Binder variants against a Rhodobacterales DUF6869 domain-containing protein

Target sequence: MIPRATVAAALDLPADTDALPEGDLPVDRLARRMLDAMARPDTDETNLWTLDLFHHLCRSAPDLALDTVLAMLDAAPDSAAEIGAGPLTDLMTASGAEVIDRIEGDDRPALTDALREVDATTFEHPFLRARIEAAQG

Starting binder: MKGLSKREGKELYERRYRRFLRRKEAFLKELRRLAAAEAERAGEEAARRLARREIRKFFEKYMRNLAQPNF

In silico complex, binder last:
């Protein structure tokens, strides 16, 4: 569950805003809305707000961002390349050190496929880069 | 391979993210202007009501399936 106040903060809204739906945002719902946003034509702005929220989670709550990436891979394993190139790359760039232990412990083939789309050469920290490369197989 | 490079895939994803950021930034800039004018005209409570209405309108077109209990 992503706290309602976290969604408000990510969208630059007051924490007590009454303009958002009640309740917290389930991770599985965020994942499905992100996949929807990524699959739509460029002229369709439905669910694009989820990409803004996800960028915020990458920095403020990396474990929730990883949970969201894993949920996307579970829902759409055939999209692993797109998930790797976009959302997973953003997560690794912002907070790779915070999540690399969990990534190494995960055995999803779709996660390995997604990791192969992360450009490890962009990571200046040599220990993190080596761990990413090892996880890519 | 499918013909997409790592850079091409990242750029497509980032273009969509930047498009939303531009929409949000333009909206928030205009909202601040409208709310300030409303506060001068009719006071702070009126400005808050205007801001609430405008925020809901902006996000209704991006937050589909709001009929469900959560986001």
């Amino acid at each position: 569950m992503i706290p309602r106040a976290t969604v408000a903060a990510a969208l630059d809204l007051p924490a007590d805003t009454d303009a958002l739906p009640e309740g917290d945002l389930p991770v599985d719902r965020l994942a499905r809305r992100m996949l929807d946003a990524m699959a739509r034509p460029d002229t369709d702005e439905t669910n694009l707000w989820t990409l803004d929220l996800f960028h915020h989670l990458c920095r403020s709550a990396p474990d929730l961002a990883l949970d969201t990436v894993l949920a996307m891979l579970d829902a759409a394993p055939d999209s692993a390349a797109e998930i790797g190139a976009g959302p997973l790359t953003d997560l690794m760039t912002a907070s790779g050190a915070e999540v690399i232990d969990r990534i190494e412990g995960d055995d999803r083939p779709a996660l390995t496929d997604a990791l192969r789309e992360v450009d490890a050469t962009t990571f200046e920290h040599p220990f993190l880069r080596a761990r990413i490369e090892a996880a890519q197989g | 391979m499918k013909g997409l490079s790592k850079r091409e895939g990242k750029e497509l994803y980032e273009r969509r993210y930047r498009r939303f950021l531009r929409r949000k930034e333009a909206f928030l800039k205009e909202l601040r202007r409208l709310a300030a004018a409303e506060a001068e005209r009719a006071g702070e409570e009126a400005a808050r009501r205007l801001a609430r209405r405008e925020i809901r309108k902006f996000f209704e077109k991006y937050m589909r399936n709001l009929a469900q209990p959560n986001f």

All structures and binding effects described here are computed predictions, not experimental measurements.

Binder F71, in the terminal loop, rests against target R4, V7, L20, P21, L25 and W49. Is F71W better than, worse than or tied with the starting design?

Prediction: Better. W71 adds contact with target D24 and P26 and hydrogen bonds to the backbone of G23 and D24. Its larger ring, which carries a hydrogen-bond donor, probably suits this loop. The mutant becomes the template, the running best on which further changes are made.

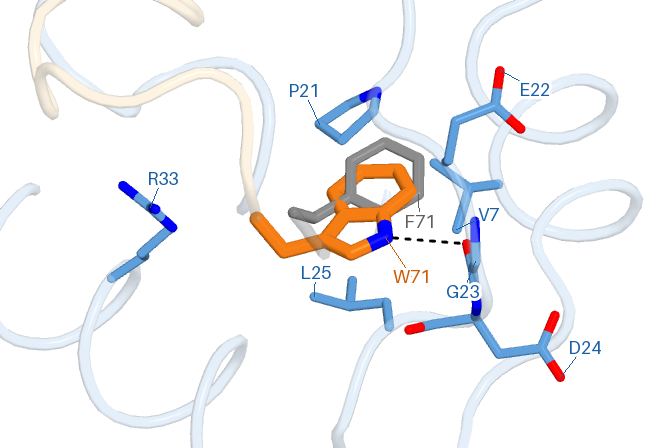
F71W beside target V7, P21, G23 and D24, with the old side chain gray, the new one orange and target residues blue. Dashes in these pictures mark polar contacts in a single prediction; the discussion ignores those that don't recur across predictions.

Binder F20, in helix 1, lies against target L48, W49 and D52. Does binding rise after F20L?

Prediction: No, it falls sharply, and the template stays. The mutant cannot be placed reliably on the target. Leucine may be too small to replace a broad aromatic face here.

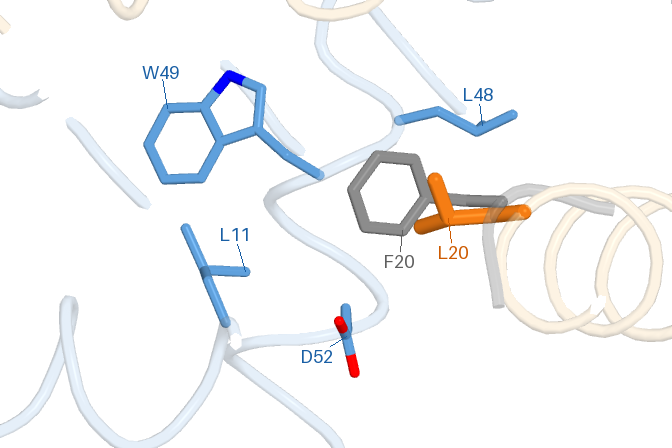
F20L with target L11, L48, W49 and D52.

Binder R16 forms a salt bridge with target D42 and hydrogen bonds to the backbone of M38 and R40. Binder F20 meets target L48, W49 and D52, while F59 in helix 2 touches target L11 and L13. What is the combined impact of R16F, F20H and F59H?

Prediction: Strongly negative, most likely, so none is kept. No dependable bound structure emerges. Losing arginine's polar bonds and making two hydrophobic contacts more polar could both hurt, but the effects cannot be separated.

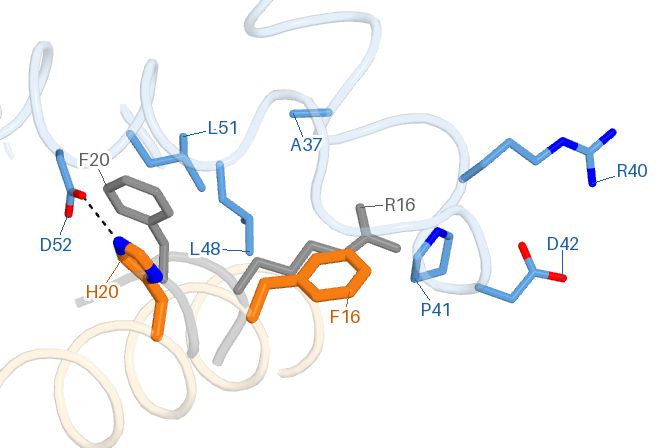
R16F and F20H near target R40, D42, L48 and D52.

Binder Y17, in helix 1, contacts target L51, D52 and H55, with a hydrogen bond to H55. Is Y17L a favourable change?

Prediction: Yes, favourable, and it joins the template. L17 reaches the same residues without the hydrogen bond, and binder L21 now meets target D52. A compact hydrophobic side chain may let the helix settle more snugly.

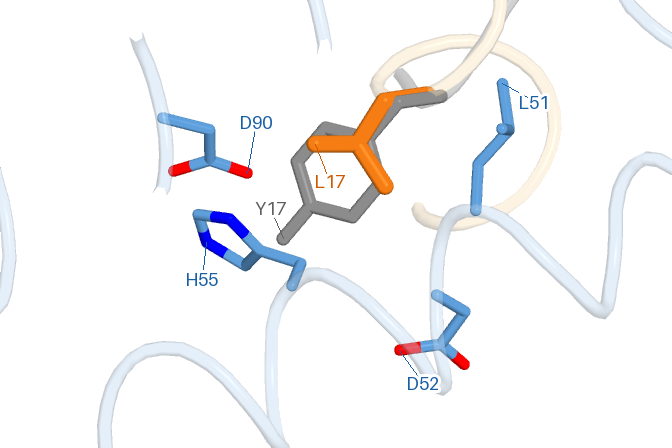
Y17L with target L51, D52, H55 and D90.

Binder R19 in helix 1 forms salt bridges with target D42 and E45, R56 in helix 2 pairs with target D18, and W71 lies along the target loop around D24. What is the call on R19A, R56A and W71A together: keep, cut or indifferent?

Prediction: Cut; modelled binding worsens. Binder positions 19 and 71 lose steady contact, and A56 only grazes target A19. Lost charge pairing and ring packing probably outweigh small gains at target R33 and W49, though no single change can be blamed.

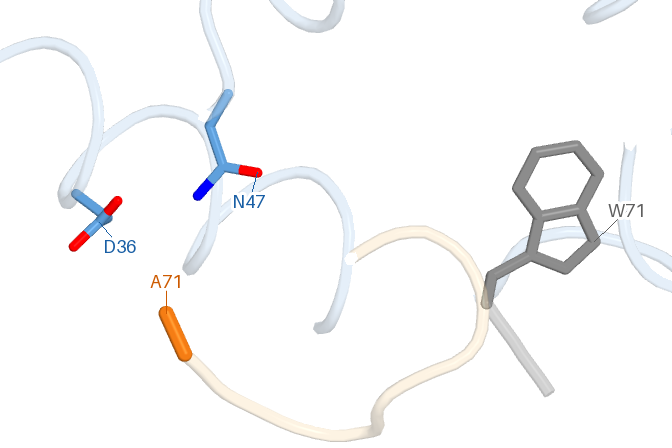
W71A near target D36 and N47, with the old binder laid onto the new pose.

Binder L21, in helix 1, touches target D52. Is L21G a downgrade from the template?

Prediction: Yes, a downgrade, so leucine stays. G21 makes no lasting target contact. Glycine removes the side chain and tends to destabilise helices, and either effect could explain the decline.

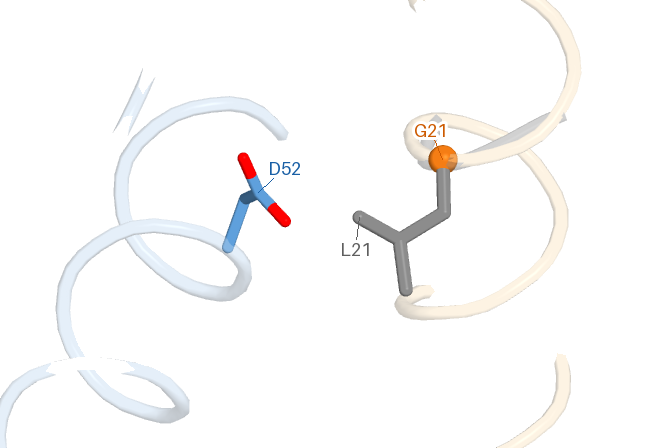
L21G beside target D52.

Binder K6, early in helix 1, leans on target E117 and hydrogen bonds to the backbone of R116. Is the K6R mutant better, worse or a tie?

Prediction: Tie, leaving the template unchanged. R6 adds a hydrogen bond to the backbone of target E117 and a salt bridge with D119. These bring no clear benefit, perhaps because charged groups must give up water to pair.

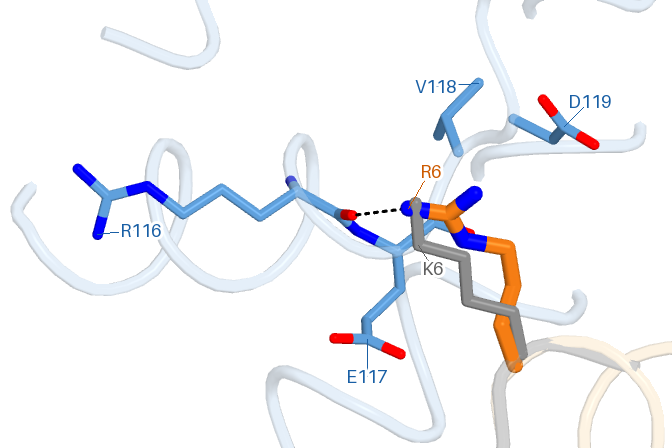
K6R with target R116, E117, V118 and D119.

Binder L17 contacts target L51, D52 and H55, R52 in helix 2 touches target D18, and loop residue M63 meets target L20 and W49. Does binding rise after L17M, R52K and M63Y?

Prediction: No, it falls steeply, and all are dropped. M17 loses target D52, K52 only skims target D16 and D18, and Y63 loses target L20. Binder Y13 also parts from target D90. The fit seems to loosen at several sites, with each change's share unknown.

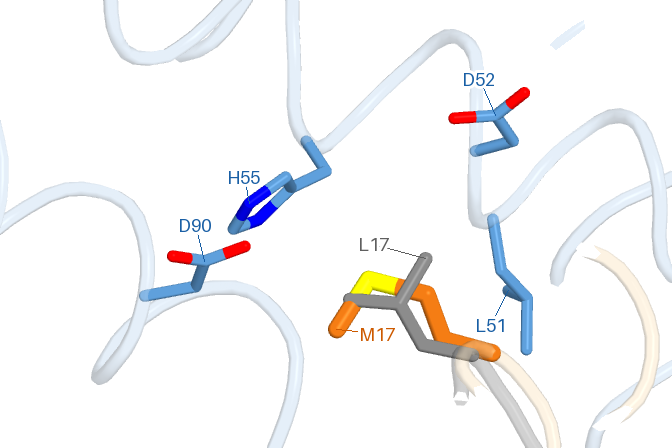
L17M with target L51, D52, H55 and D90.

Binder P69, in the terminal loop, just brushes target P21 and E22. How would you describe the impact of P69G?

Prediction: Negligible, most likely, and the template stands. G69 still brushes target P21, suggesting that proline's rigid ring contributes little here.

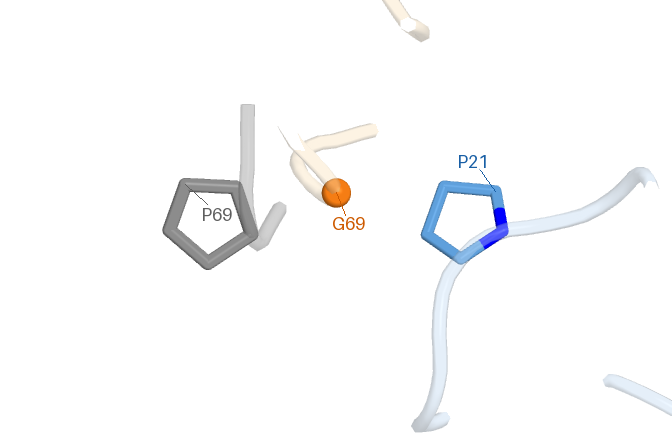
P69G beside target P21.

Binder F59, in helix 2, sits against target L11 and L13. Could F59L be called favourable for binding?

Prediction: Neutral, neither favourable nor harmful, and it is not adopted. L59 touches target L13, A19 and L20, while binder F20 picks up target L11. These rearranged hydrophobic contacts may compensate for the missing ring.

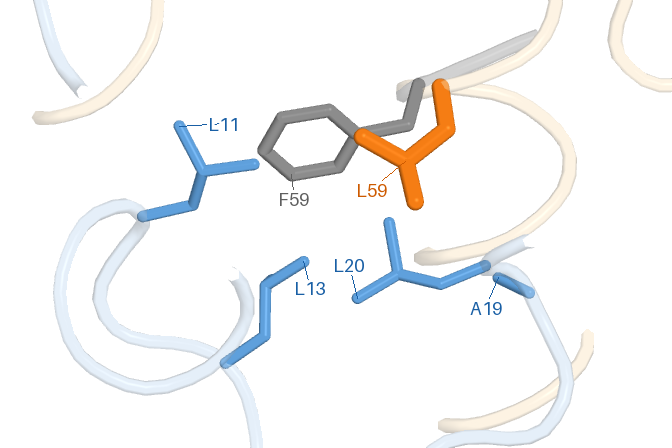
F59L with target L11, L13, A19 and L20.

Binder R64, in helix 3, touches target T46 and lies near the similarly charged target R40. What is the call on R64A: keep, cut or indifferent?

Prediction: Indifferent; computed binding is flat, and the template retains R64. A64 has only faint contact with target R33, T46 and N47. Relief of repulsion may offset lost packing, or neither may matter much.

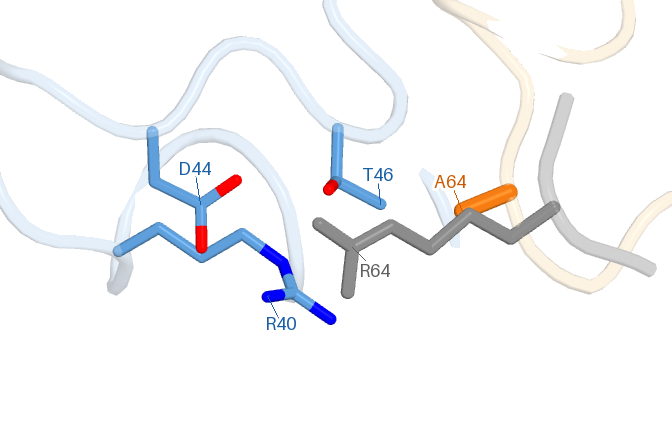
R64A with target R40, D44 and T46.

Binder Y62, ending helix 2, rests on target E45 and shares a backbone hydrogen bond with target N47. Should Y62K be considered a downgrade?

Prediction: No, essentially a lateral move, and it is not carried forward. K62 gives up those contacts, and its backbone bonds to target W49 instead. The aromatic ring appears dispensable.

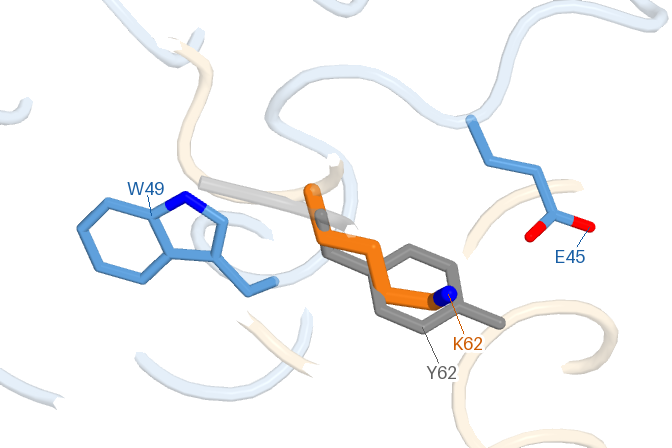
Y62K with target E45 and W49.

Along helix 1, binder K10 touches target T89, and L17 meets target L51, D52 and H55. Between them, Y13 lies on target L51, G86 and P87 and hydrogen bonds to D90. Is a mutant with K10M, Y13I and L17V better, worse or a tie?

Prediction: Worse by a wide margin, so the template holds. Its position on the target is uncertain. Isoleucine and valine have less reach than the residues they replace, and isoleucine lacks tyrosine's hydroxyl. Either could matter, but no change is tested alone.

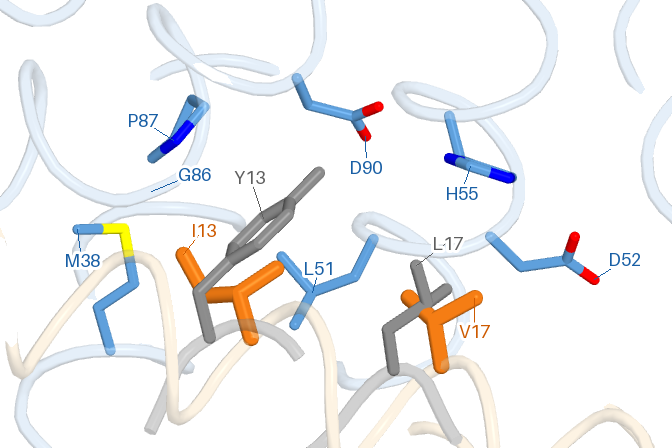
Y13I and L17V near target L51, H55, P87 and D90, with the mutant laid onto the earlier design's pose.

Binder L28, in helix 1, contacts target D12. Does binding rise after L28R?

Prediction: No, it stays flat, and leucine remains. R28 still touches target D12 but forms no salt bridge, which may be why the opposite charge brings no gain.

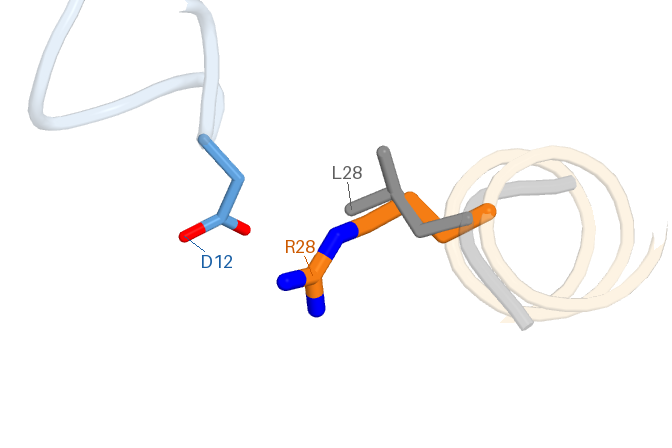
L28R beside target D12.

Binder K6 engages target R116 and E117, F59 lies against target L11 and L13, and P69 grazes target P21 and E22. What is the impact of K6R, F59A and P69G together?

Prediction: Positive, most likely, and all three enter the template. R6 again pairs with target D119, while A59 and G69 hardly reach the target. Elsewhere, binder F20 gains target L11, N65 hydrogen bonds to target W49, and R16 bonds to the backbone of target A37, though some other contacts lapse. K6R and P69G are each neutral alone, so the benefit may come from F59A making room for its neighbours, or from the combination.

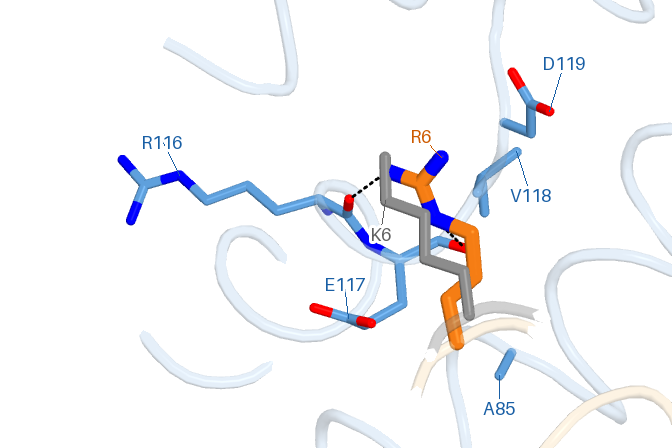
K6R with target A85, R116, E117 and D119.

Binder F20 now lies against target L11, L48, W49 and D52. Is F20W a favourable change?

Prediction: Neutral, neither helpful nor harmful, so phenylalanine stays. W20 adds a hydrogen bond to target D52 but loses L11, and binder L21 loses its contact with target D52. The gains and losses may cancel.

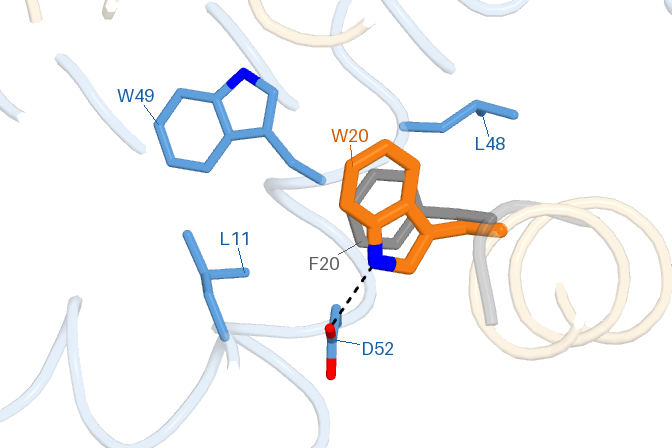
F20W with target L11, L48, W49 and D52.

The best design overall carries K6R, Y17L, F59A, P69G and F71W. Its interface is modelled with confidence, and it is predicted to bind far better than the start.

Final binder: MKGLSRREGKELYERRLRRFLRRKEAFLKELRRLAAAEAERAGEEAARRLARREIRKFAEKYMRNLAQGNW

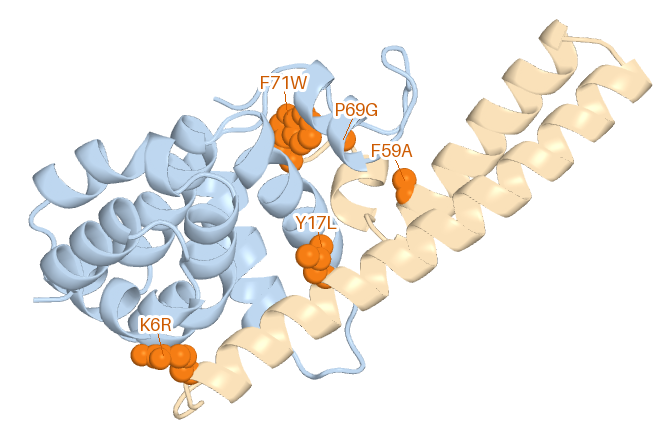
The final complex, with the target pale blue, the binder pale orange and side chains that differ from the start as orange spheres.

The predictions favour a binder that grips this target with helix 1 and the terminal loop. Binder position 20 calls for a large aromatic ring against target L48 and W49: phenylalanine or tryptophan serves, while leucine does not. Leucine is preferred to tyrosine at 17, beside target L51 and H55, and to glycine at 21. At 71, tryptophan offers both broad packing and hydrogen bonding to the target loop around D24.

The favoured design also keeps binder Y13 bonded to target D90 and sets positive side chains against acidic ones: binder R15, R16 and R19 at target D42, R23 at target E45, K24 at target D12 and D52, and R56 at target D18. Support for these comes only from modelled contacts and combined changes. Arginine at 6, alanine at 59 and glycine at 69 are favoured as a set, while positions 28, 62 and 64 tolerate the changes tried.

The predictions argue against shrinking the side chain at 20, placing glycine at 21, replacing the residues at 10, 13 and 17 together, combining M17 with K52 and Y63, or stripping several salt bridges and aromatic contacts at once.